# A nanobody meets a DUF4440 protein, edit by edit

The starting design is a 120-residue nanobody that lays its CDR3 loop along a strand of its target, a DUF4440 domain-containing protein, while CDR1, CDR2 and part of the framework meet the neighboring helices and loops. All structures and outcomes here come from computation, and none has been measured.

Target sequence: MSAQDDAELVRRGYEAFIAGDMEWLNEHLHENVVWHVPGHNVTSGDYRGREDVLGFFAKAVQLALPEFEMHDIVASDDHVVALTTIRWRRNDNGETFQDRIGQVFHLLEGQVVEVWTMGEDLAGYDRFLEGAPA

Starting nanobody: QVQLQESGGGLVQPGGSLRLSCAASGSTSTIRIMGWYRQDPGKGRELVALISRSGIAGYAGSVKGRFTISRDNAKNTVYLEMSSLKPEDTAVYYCNAIAGGGRLRLDGFWGQGTQVTVSS

Predicted complex (target, then binder):
């Protein structure tokens, strides 16, 4: 698998997430995937395994509706970094938040095995989610 | 573009039952999740129940075991069966749809709301 193939897989992953293509998402998550969600909000923590990660995706979109603006997707041997601006809208009250993030994907044989996210304003995101139901 | 039309609200005594309906029209193939929220005057909208395109349902803790969400894909309609109604279930109930499938964005659509009143 080339670095370019890995970057394209991650790009397709964002598209599959927005489309709700659960079959594709499930096939490209490693069975032992770990998804790290940073911060101190209702979504923060580690999600382990395909079912837990897909459950997190479902829960997260009903809290806040994303729009991803992709700046670049760069890859090395084992990692892909997606550089994006995310614009969020709370589904319950319409409040908005915007951040620039680097989302890091560790791939193994065409499957995502680990993810973590670095954001410019994590504290702001935590505040944006205050009052959200668990 | 998605349009949502609620119906089925009304006045009911405590312990009673109601069935809400929400018919979707427009670009319905783009809908990923439909659900019900409710709102008291002066408060934000509270999630009540959700259902995915595949029929997987979720509920707020306050209504679990009393409310059932279901969908009829042929009619593009979701239903909320409400039983064992309590005065605290009194609210305007809004249908919500979350849609996507392009431009890396999710959009939310809302109905006009239907009043549910539970009182003796």
């Amino acid at each position: 698998m080339s670095a370019q193939d890995d970057a394209e897989l991650v790009r397709r992953g964002y598209e599959a997430f927005i489309a709700g293509d659960m079959e594709w998402l499930n096939e490209h998550l490693h069975e032992n995937v770990v998804w790290h969600v940073p911060g101190h909000n209702v979504t923060s923590g580690d999600y382990r395994g395909r079912e837990d990660v897909l459950g997190f995706f479902a829960k997260a979109v009903q809290l806040a509706l994303p729009e991803f603006e992709m700046h670049d997707i760069v890859a090395s041997d084992d990692h892909v970094v997606a550089l994006t601006t995310i614009r969020w809208r709370r589904n319950d009250n319409g409040e908005t938040f915007q951040d620039r993030i680097g989302q890091v994907f560790h791939l193994l044989e065409g499957q995502v095995v680990e993810v973590w996210t670095m954001g410019e304003d994590l504290a702001g995101y935590d505040r944006f989610l205050e009052g959200a139901p668990a | 573009q998605v349009q949502l039309q609620e119906s089925g609200g009304g006045l009911v005594q405590p312990g009673g039952s109601l069935r809400l309906s929400c018919a979707a029209s427009g670009s319905t193939s783009t809908i990923r999740i439909m659900g019900w929220y409710r709102q008291d005057p002066g408060k934000g909208r509270e999630l009540v129940a959700l259902i995915s395109r595949s029929g997987i349902a979720g509920y707020a803790g306050s209504v679990k075991g009393r409310f059932t969400i279901s969908r009829d894909n042929a009619k593009n309609t979701v239903y909320l069966e409400m039983s064992s109604l309590k005065p605290e279930d009194t609210a305007v109930y809004y249908c919500n749809a979350i849609a996507g499938g392009g431009r890396l964005r999710l959009d939310g659509f809302w109905g006009q709301g239907t009043q549910v009143t539970v009182s003796s």

Numbering runs sequentially along each chain and follows no antibody scheme. In CDR3, the backbones of Leu104 and Leu106 hydrogen-bond to those of target Phe68 and Pro66. Their side chains, with binder Ile98, cover a largely nonpolar patch that includes target Tyr14, Ile18, Val61, Leu65 and Met70.

Polar contacts frame that patch. In CDR1, Arg32 hydrogen-bonds to the backbone of target Phe17 and Ile18, near the end of a helix. Binder Tyr37, Asn96 and Trp110 gather around target Asn91, and binder Leu50 rests against target Gln62.

## CDR3 and the edge of CDR2

Is Gly108Gln expected to increase the nanobody's affinity for the target?

Result: No, a large decrease is expected. Binder Gly108 only grazes target Leu65, yet with glutamine there the nanobody cannot be placed reliably. Glycine's small size or backbone freedom may matter to CDR3. The starting design remains the running best.

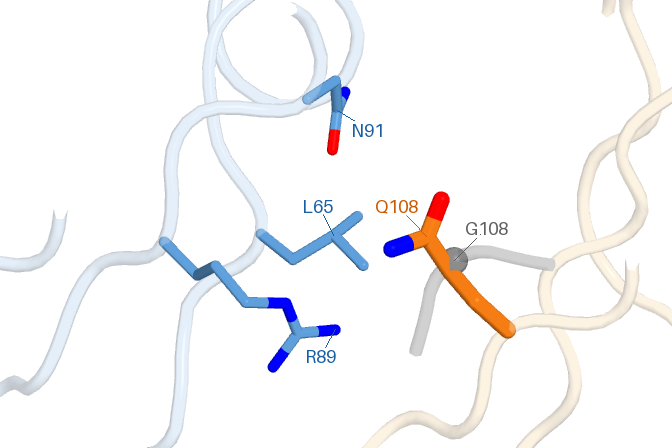
Gly108Gln near target Leu65, Arg89 and Asn91, with the old residue in gray, the new side chain in orange and target residues in blue. Dashes in these pictures mark polar contacts in a single prediction; the description keeps to bonds found in a majority of the models.

Is the Gly58Asp design likely to gain or lose affinity?

Result: It is likely to gain affinity. Neither glycine nor aspartate at this CDR2 position keeps a lasting contact with the target, so the contacts do not explain the gain. Gly58Asp is carried forward in the new running best.

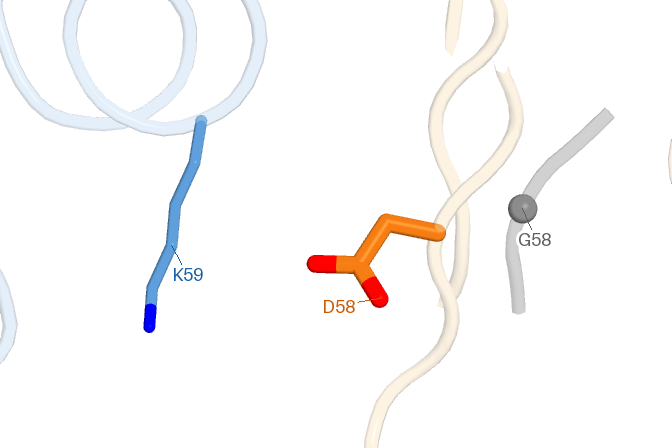
Gly58Asp, shown with target Lys59.

If only designs that improve binding fit the budget, does Arg103Lys with Gly108Gln qualify?

Result: It doesn't; predicted binding drops sharply. Lysine at binder position 103 skims target Glu67 and Phe68, as arginine does. Binder Gln108 settles against target Leu65 and Asn91, and binder Asp58 gains a hydrogen bond to target Gln62. However, binder Asn96 and Trp110 lose hold of target Asn91, suggesting that the added side chain disturbs its neighbors.

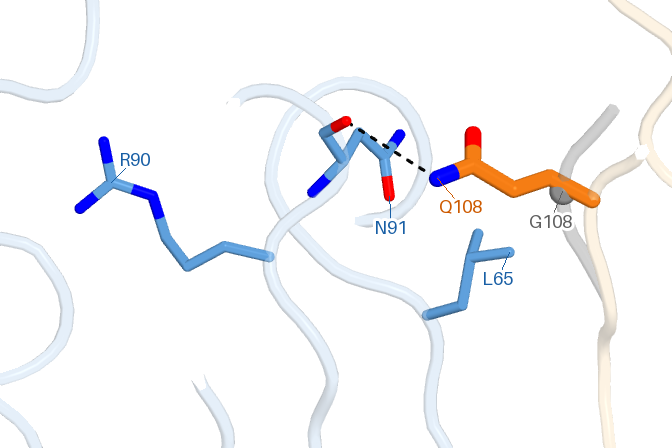
Gly108Gln beside target Leu65, Arg90 and Asn91.

If we make Gly102Ser and Gly108Gln, do we lose affinity?

Result: Yes, computed affinity falls steeply. In the running best, Gly102 has no stable partner and Gly108 just brushes target Leu65 and Asn91. The edited design has no dependable binding arrangement. Gly108Gln is the likelier cause, given its earlier effect alone.

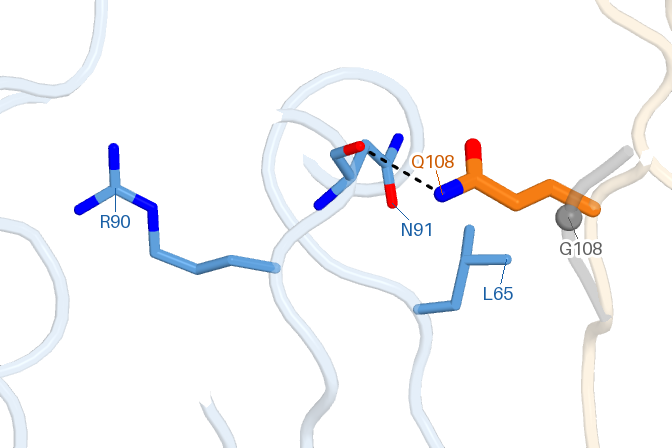
The Gly108Gln edit of this pair, with target Leu65, Arg90 and Asn91.

## CDR1 and CDR3 along the helix and strand

If Arg32Lys and Leu104Phe were the only differences from the running best, would binding remain the same?

Result: No, it is predicted to decrease. Binder Lys32 keeps the positive charge and touches target Ala19, but lacks arginine's hydrogen bonds to the target backbone. Binder Phe104 retains most of leucine's contacts while losing target Ile18. Elsewhere, binder Arg103 gains a salt bridge to target Glu15, and binder Asn96 loses its bond to target Asn91. Either edit could be responsible.

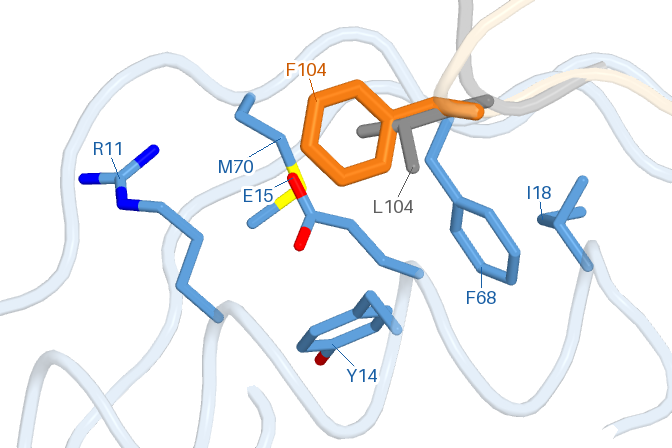
Leu104Phe among target Arg11, Tyr14, Glu15, Ile18, Phe68 and Met70.

Are Arg32Met and Asp107Asn expected to raise affinity?

Result: No, a decrease is expected. Binder Met32 touches target Gly20, but its side chain cannot donate hydrogen bonds to the helix backbone. Binder position 107 stays in faint contact with target Leu65. The lost bonds are a plausible cause, apparently outweighing a new salt bridge between binder Arg105 and target Glu67.

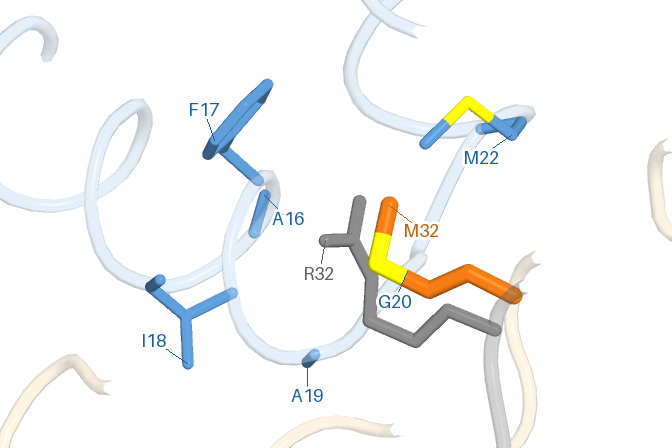
Arg32Met with target Ala16, Phe17, Ile18, Ala19, Gly20 and Met22.

With Asp58 now in the binder, is Gly108Gln alone likely to gain or lose affinity?

Result: It is likely to lose a great deal. Glycine's light touch on target Leu65 and Asn91 gives way to a complex too uncertain to interpret. This edit is enough by itself to produce the predicted drop, with or without Gly58Asp.

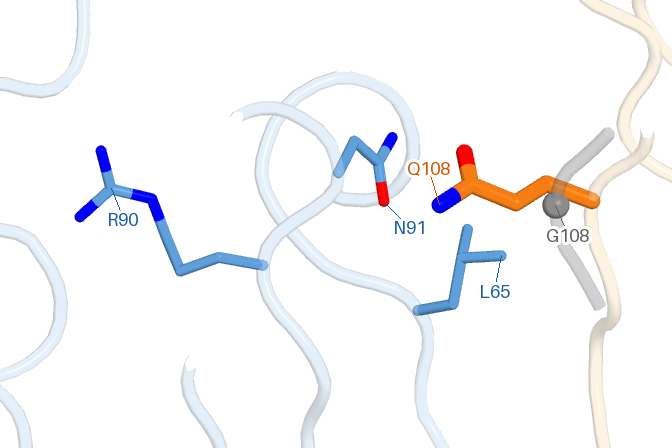
Gly108Gln, drawn with target Leu65, Arg90 and Asn91.

Does Arg105Gln with Gly108Tyr qualify as an improvement in binding?

Result: It doesn't; modelled binding is far weaker. In the running best, Arg105 lies against target Glu67, an opposite charge. The edits neutralize the arginine's position and put a bulky ring in place of glycine. No trustworthy placement emerges, so their effects cannot be separated.

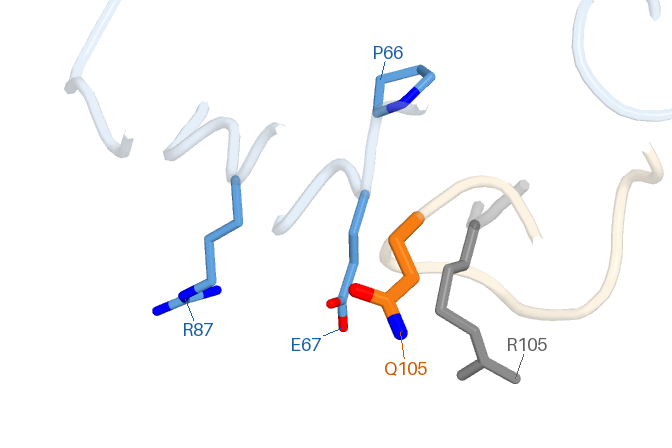
Arg105Gln laid onto the earlier design's pose, with target Pro66, Glu67 and Arg87.

## The loops around target Ile18

If we make Ser54Glu and Gly100Ala, do we lose affinity?

Result: No, we are predicted to gain it. Binder Gly100 hardly reaches target Ile18, whereas alanine's methyl group sits against that nonpolar side chain. In CDR2, Glu54 brushes target Gly20 and Met22, where serine has no steady partner. Better hydrophobic packing is a reasonable explanation, though neither edit is tested alone. Both join the running best.

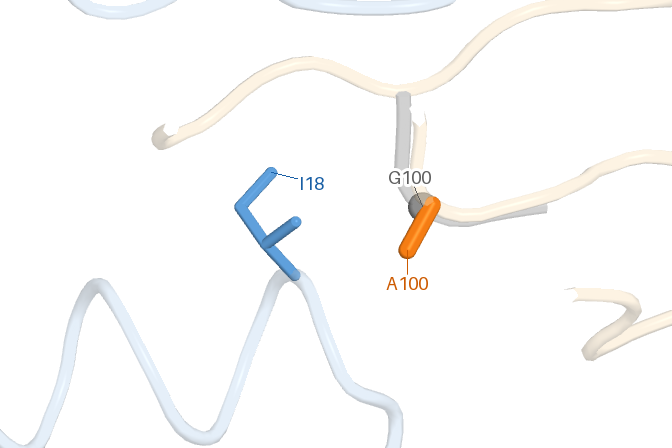
Gly100Ala beside target Ile18.

Would binding stay the same if only Arg32Ser and Leu104Ile were added to the running best?

Result: No, a large decrease is predicted. Serine is probably too short to reach the target backbone as binder Arg32 does. Isoleucine branches closer to the main chain than leucine, which may alter the fit against target Tyr14, Phe68 and Met70. Both ideas are tentative, because the edited nanobody's position is unresolved.

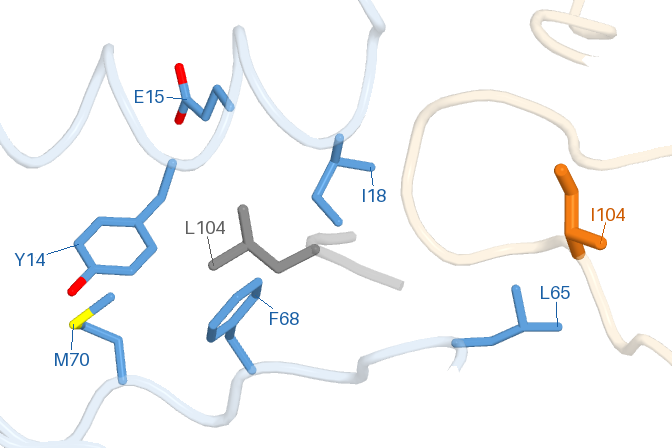
Leu104Ile laid onto the earlier design's pose, with target Tyr14, Glu15, Ile18, Leu65, Phe68 and Met70.

Should we expect Gly101Val and Leu106Ile to increase affinity?

Result: Yes, an increase is expected. Binder Ile106 keeps the backbone bond to target Pro66 and the contacts with target Ile18 and Val61, while giving up target Leu65. Binder position 101 has no lasting contact before or after.

Nearby, binder Tyr37 gains a hydrogen bond to target Gln62, binder Ile98 meets target Val61, and binder Arg103 meets target Glu15. Binder Leu104 withdraws from target Glu15 and Ile18. Valine and isoleucine both favor extended backbones, so the pair may help shape the loop. Both edits are carried forward.

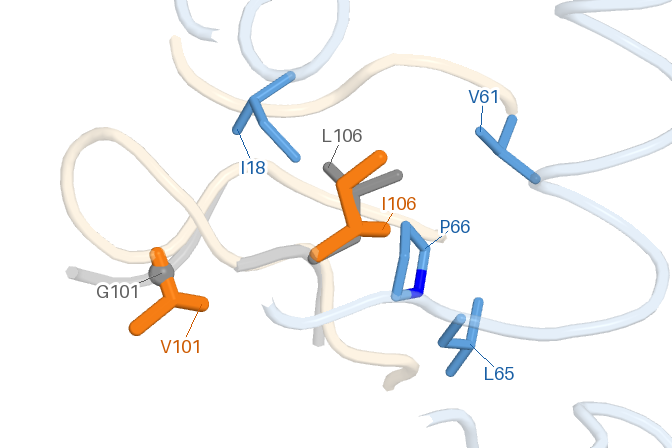
Leu106Ile and Gly101Val with target Ile18, Val61, Leu65 and Pro66.

Is a design with Arg103Ser and Arg105Tyr likely to gain or lose affinity?

Result: It is likely to lose affinity. Binder Arg103's salt bridge to target Glu15 disappears, as does binder Arg105's contact with target Glu67, and the replacements only skim the helix. The nanobody shifts, moving its Arg32 hydrogen bonds to the backbone of target Ala19 and Gly20. Positive charges facing the glutamates may help keep CDR3 aligned.

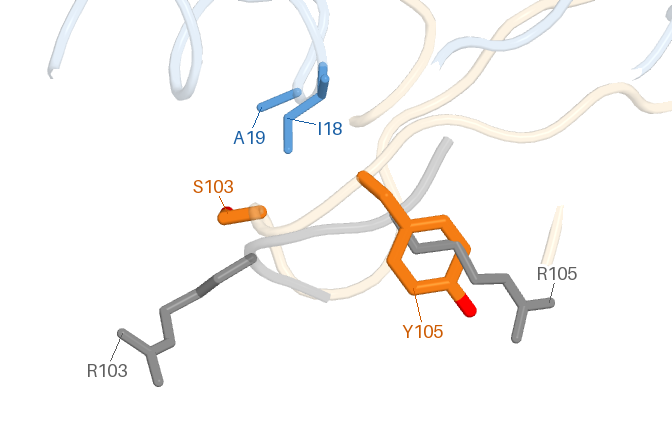
Arg103Ser and Arg105Tyr with target Ile18 and Ala19, the old binder laid onto the new pose.

## The polar flanks and the strand pairing

On a budget reserved for better binders, does Leu50Lys with Gly108Arg make the cut?

Result: It doesn't; predicted binding goes down heavily. Binder Lys50 keeps little of leucine's contact with target Gln62. Binder Arg108 forms a hydrogen bond to target Asn91, but binder Tyr37 and Asn96 lose theirs, and Tyr37 also lets go of target Gln62. The new bond seems a poor trade for the existing network.

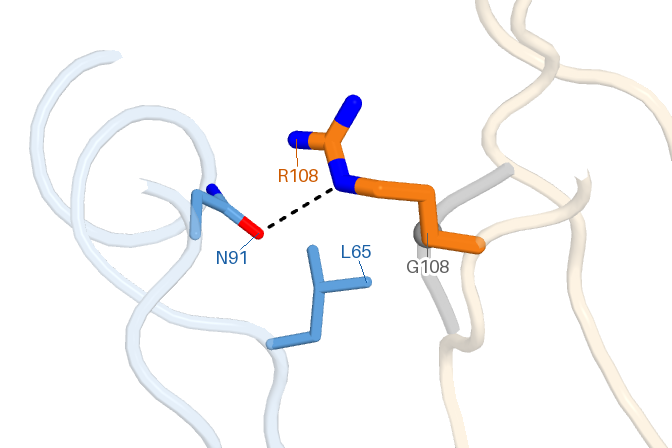
Gly108Arg beside target Leu65 and Asn91.

Do Arg53Gln and Asp107Tyr together cost us affinity?

Result: Yes, modelled affinity falls. In the running best, Arg53 of CDR2 hydrogen-bonds to the backbone of target Ala19 and Gly20, while the shorter, neutral glutamine finds no stable partner. Binder Asp107 lightly touches target Leu65 and Arg89, and tyrosine only grazes the leucine. Losing the arginine's bonds is the more apparent explanation, though it is not isolated.

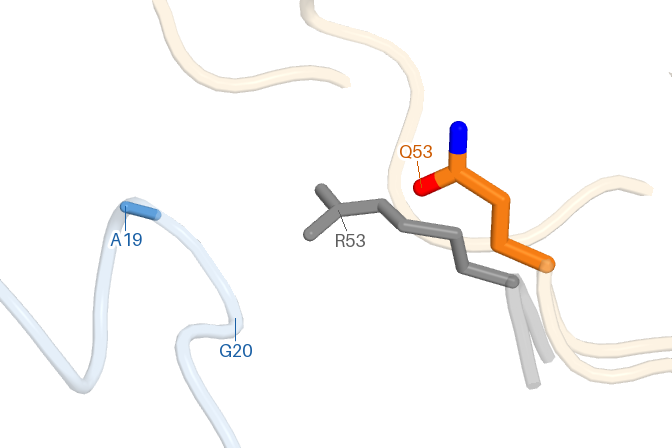
Arg53Gln with target Ala19 and Gly20.

If Arg32Ile and Leu104Tyr were the only changes, would binding remain the same?

Result: Yes, it is predicted to stay about the same. Binder Ile32 still touches target Ala19 and Gly20 but loses arginine's hydrogen bonds. Binder Tyr104 keeps the pairing with target Phe68 and adds contacts with target Tyr14, Glu15 and Met70, which may compensate. Meanwhile, binder Arg103 nears the like-charged target Arg11, and binder Ile98 leaves target Val61. Neither edit is carried forward.

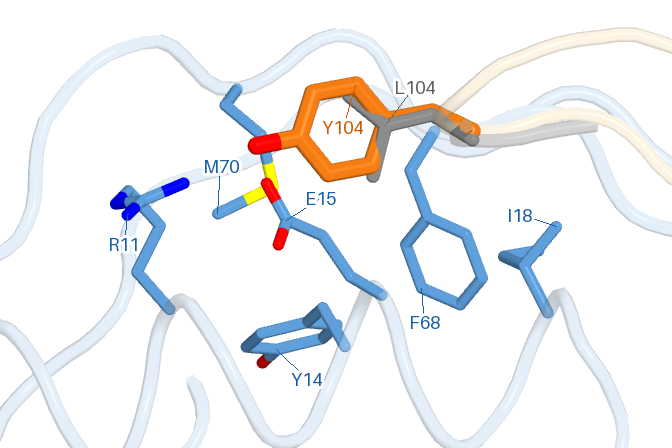
Leu104Tyr among target Arg11, Tyr14, Glu15, Ile18, Phe68 and Met70.

Is Arg103Ser with Gly108Phe expected to increase affinity?

Result: No, a steep decrease is expected. Binder Ser103 still touches target Glu15 but cannot form the salt bridge. Binder Phe108 lies against target Leu65 and Arg89, and nearby contacts rearrange. Binder Tyr37 swaps its bonds to target Gln62 and Asn91 for a bond to the latter's backbone, binder Leu50 moves from target Gln62 to Asn91, and binder Leu47 meets target Asp92. Lost charge and added bulk may both contribute.

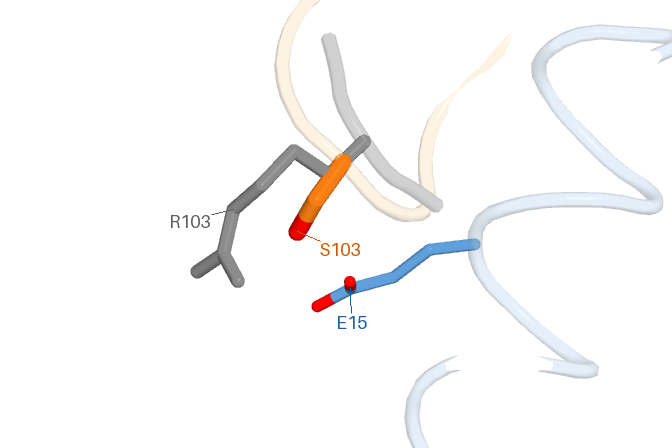
Arg103Ser beside target Glu15.

Is affinity likely to rise or fall with Gly102Met and Leu104Ile?

Result: It is likely to fall a long way. Binder Met102 loses glycine's faint contact with target Ile18. Binder Ile104 keeps the backbone bond to target Phe68 but no longer nestles against that residue. Binder Arg32 also loses its bond to target Ile18, and binder Arg103 loosens against target Glu15, suggesting a poorer fit across the loops.

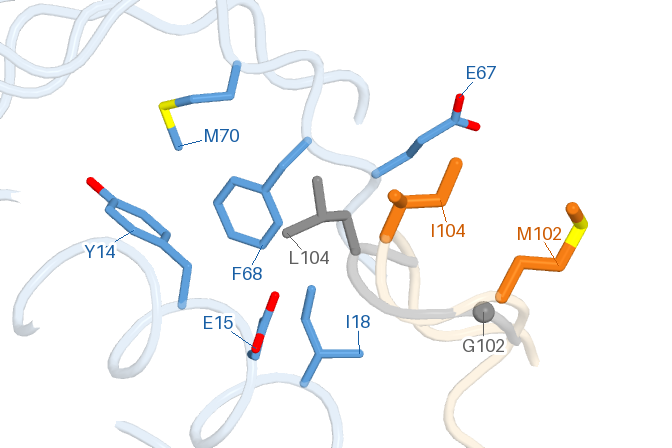
Leu104Ile and Gly102Met with target Tyr14, Glu15, Ile18, Glu67, Phe68 and Met70.

## The whole interface

The best design overall carries Ser54Glu, Gly58Asp, Gly100Ala, Gly101Val and Leu106Ile. It is predicted to bind far better than the starting design, and its interface is modelled with confidence.

Final nanobody: QVQLQESGGGLVQPGGSLRLSCAASGSTSTIRIMGWYRQDPGKGRELVALISREGIADYAGSVKGRFTISRDNAKNTVYLEMSSLKPEDTAVYYCNAIAAVGRLRIDGFWGQGTQVTVSS

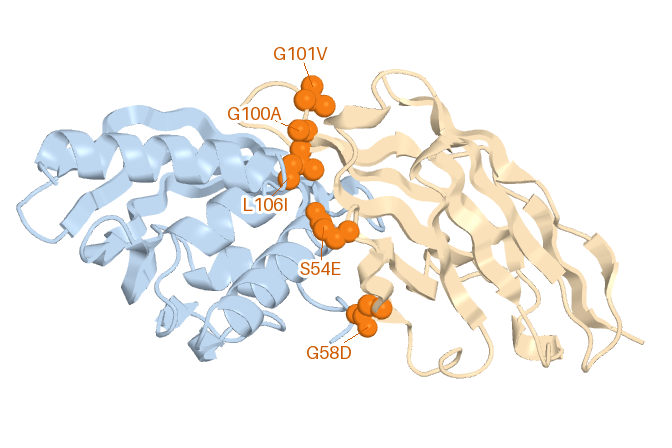
The final complex, with the target in pale blue, the binder in pale orange and side chains that differ from the start as orange spheres.

The predictions favor a CDR3 that pairs its backbone with target Pro66 and Phe68 and covers the adjacent patch with nonpolar side chains: binder Ile98, Ala100, Leu104 and Ile106. Tyrosine at binder position 104 is tolerated alongside Arg32Ile, whereas both designs with isoleucine at 104 fare far worse, each with a second edit.

Around this core, they favor arginines at binder positions 32 and 53 to bond with the target backbone at the helix end, and at 103 and 105 to face target Glu15 and Glu67. That evidence comes from paired edits. On the other flank, they favor keeping the hydrogen bonds from binder Tyr37 and Asn96 to target Gln62 and Asn91, with binder Leu50 and Trp110 close alongside.

Above all, the predictions favor leaving binder position 108 as glycine. Every design with a larger residue there is predicted to bind far worse, even when the new side chain makes contacts of its own.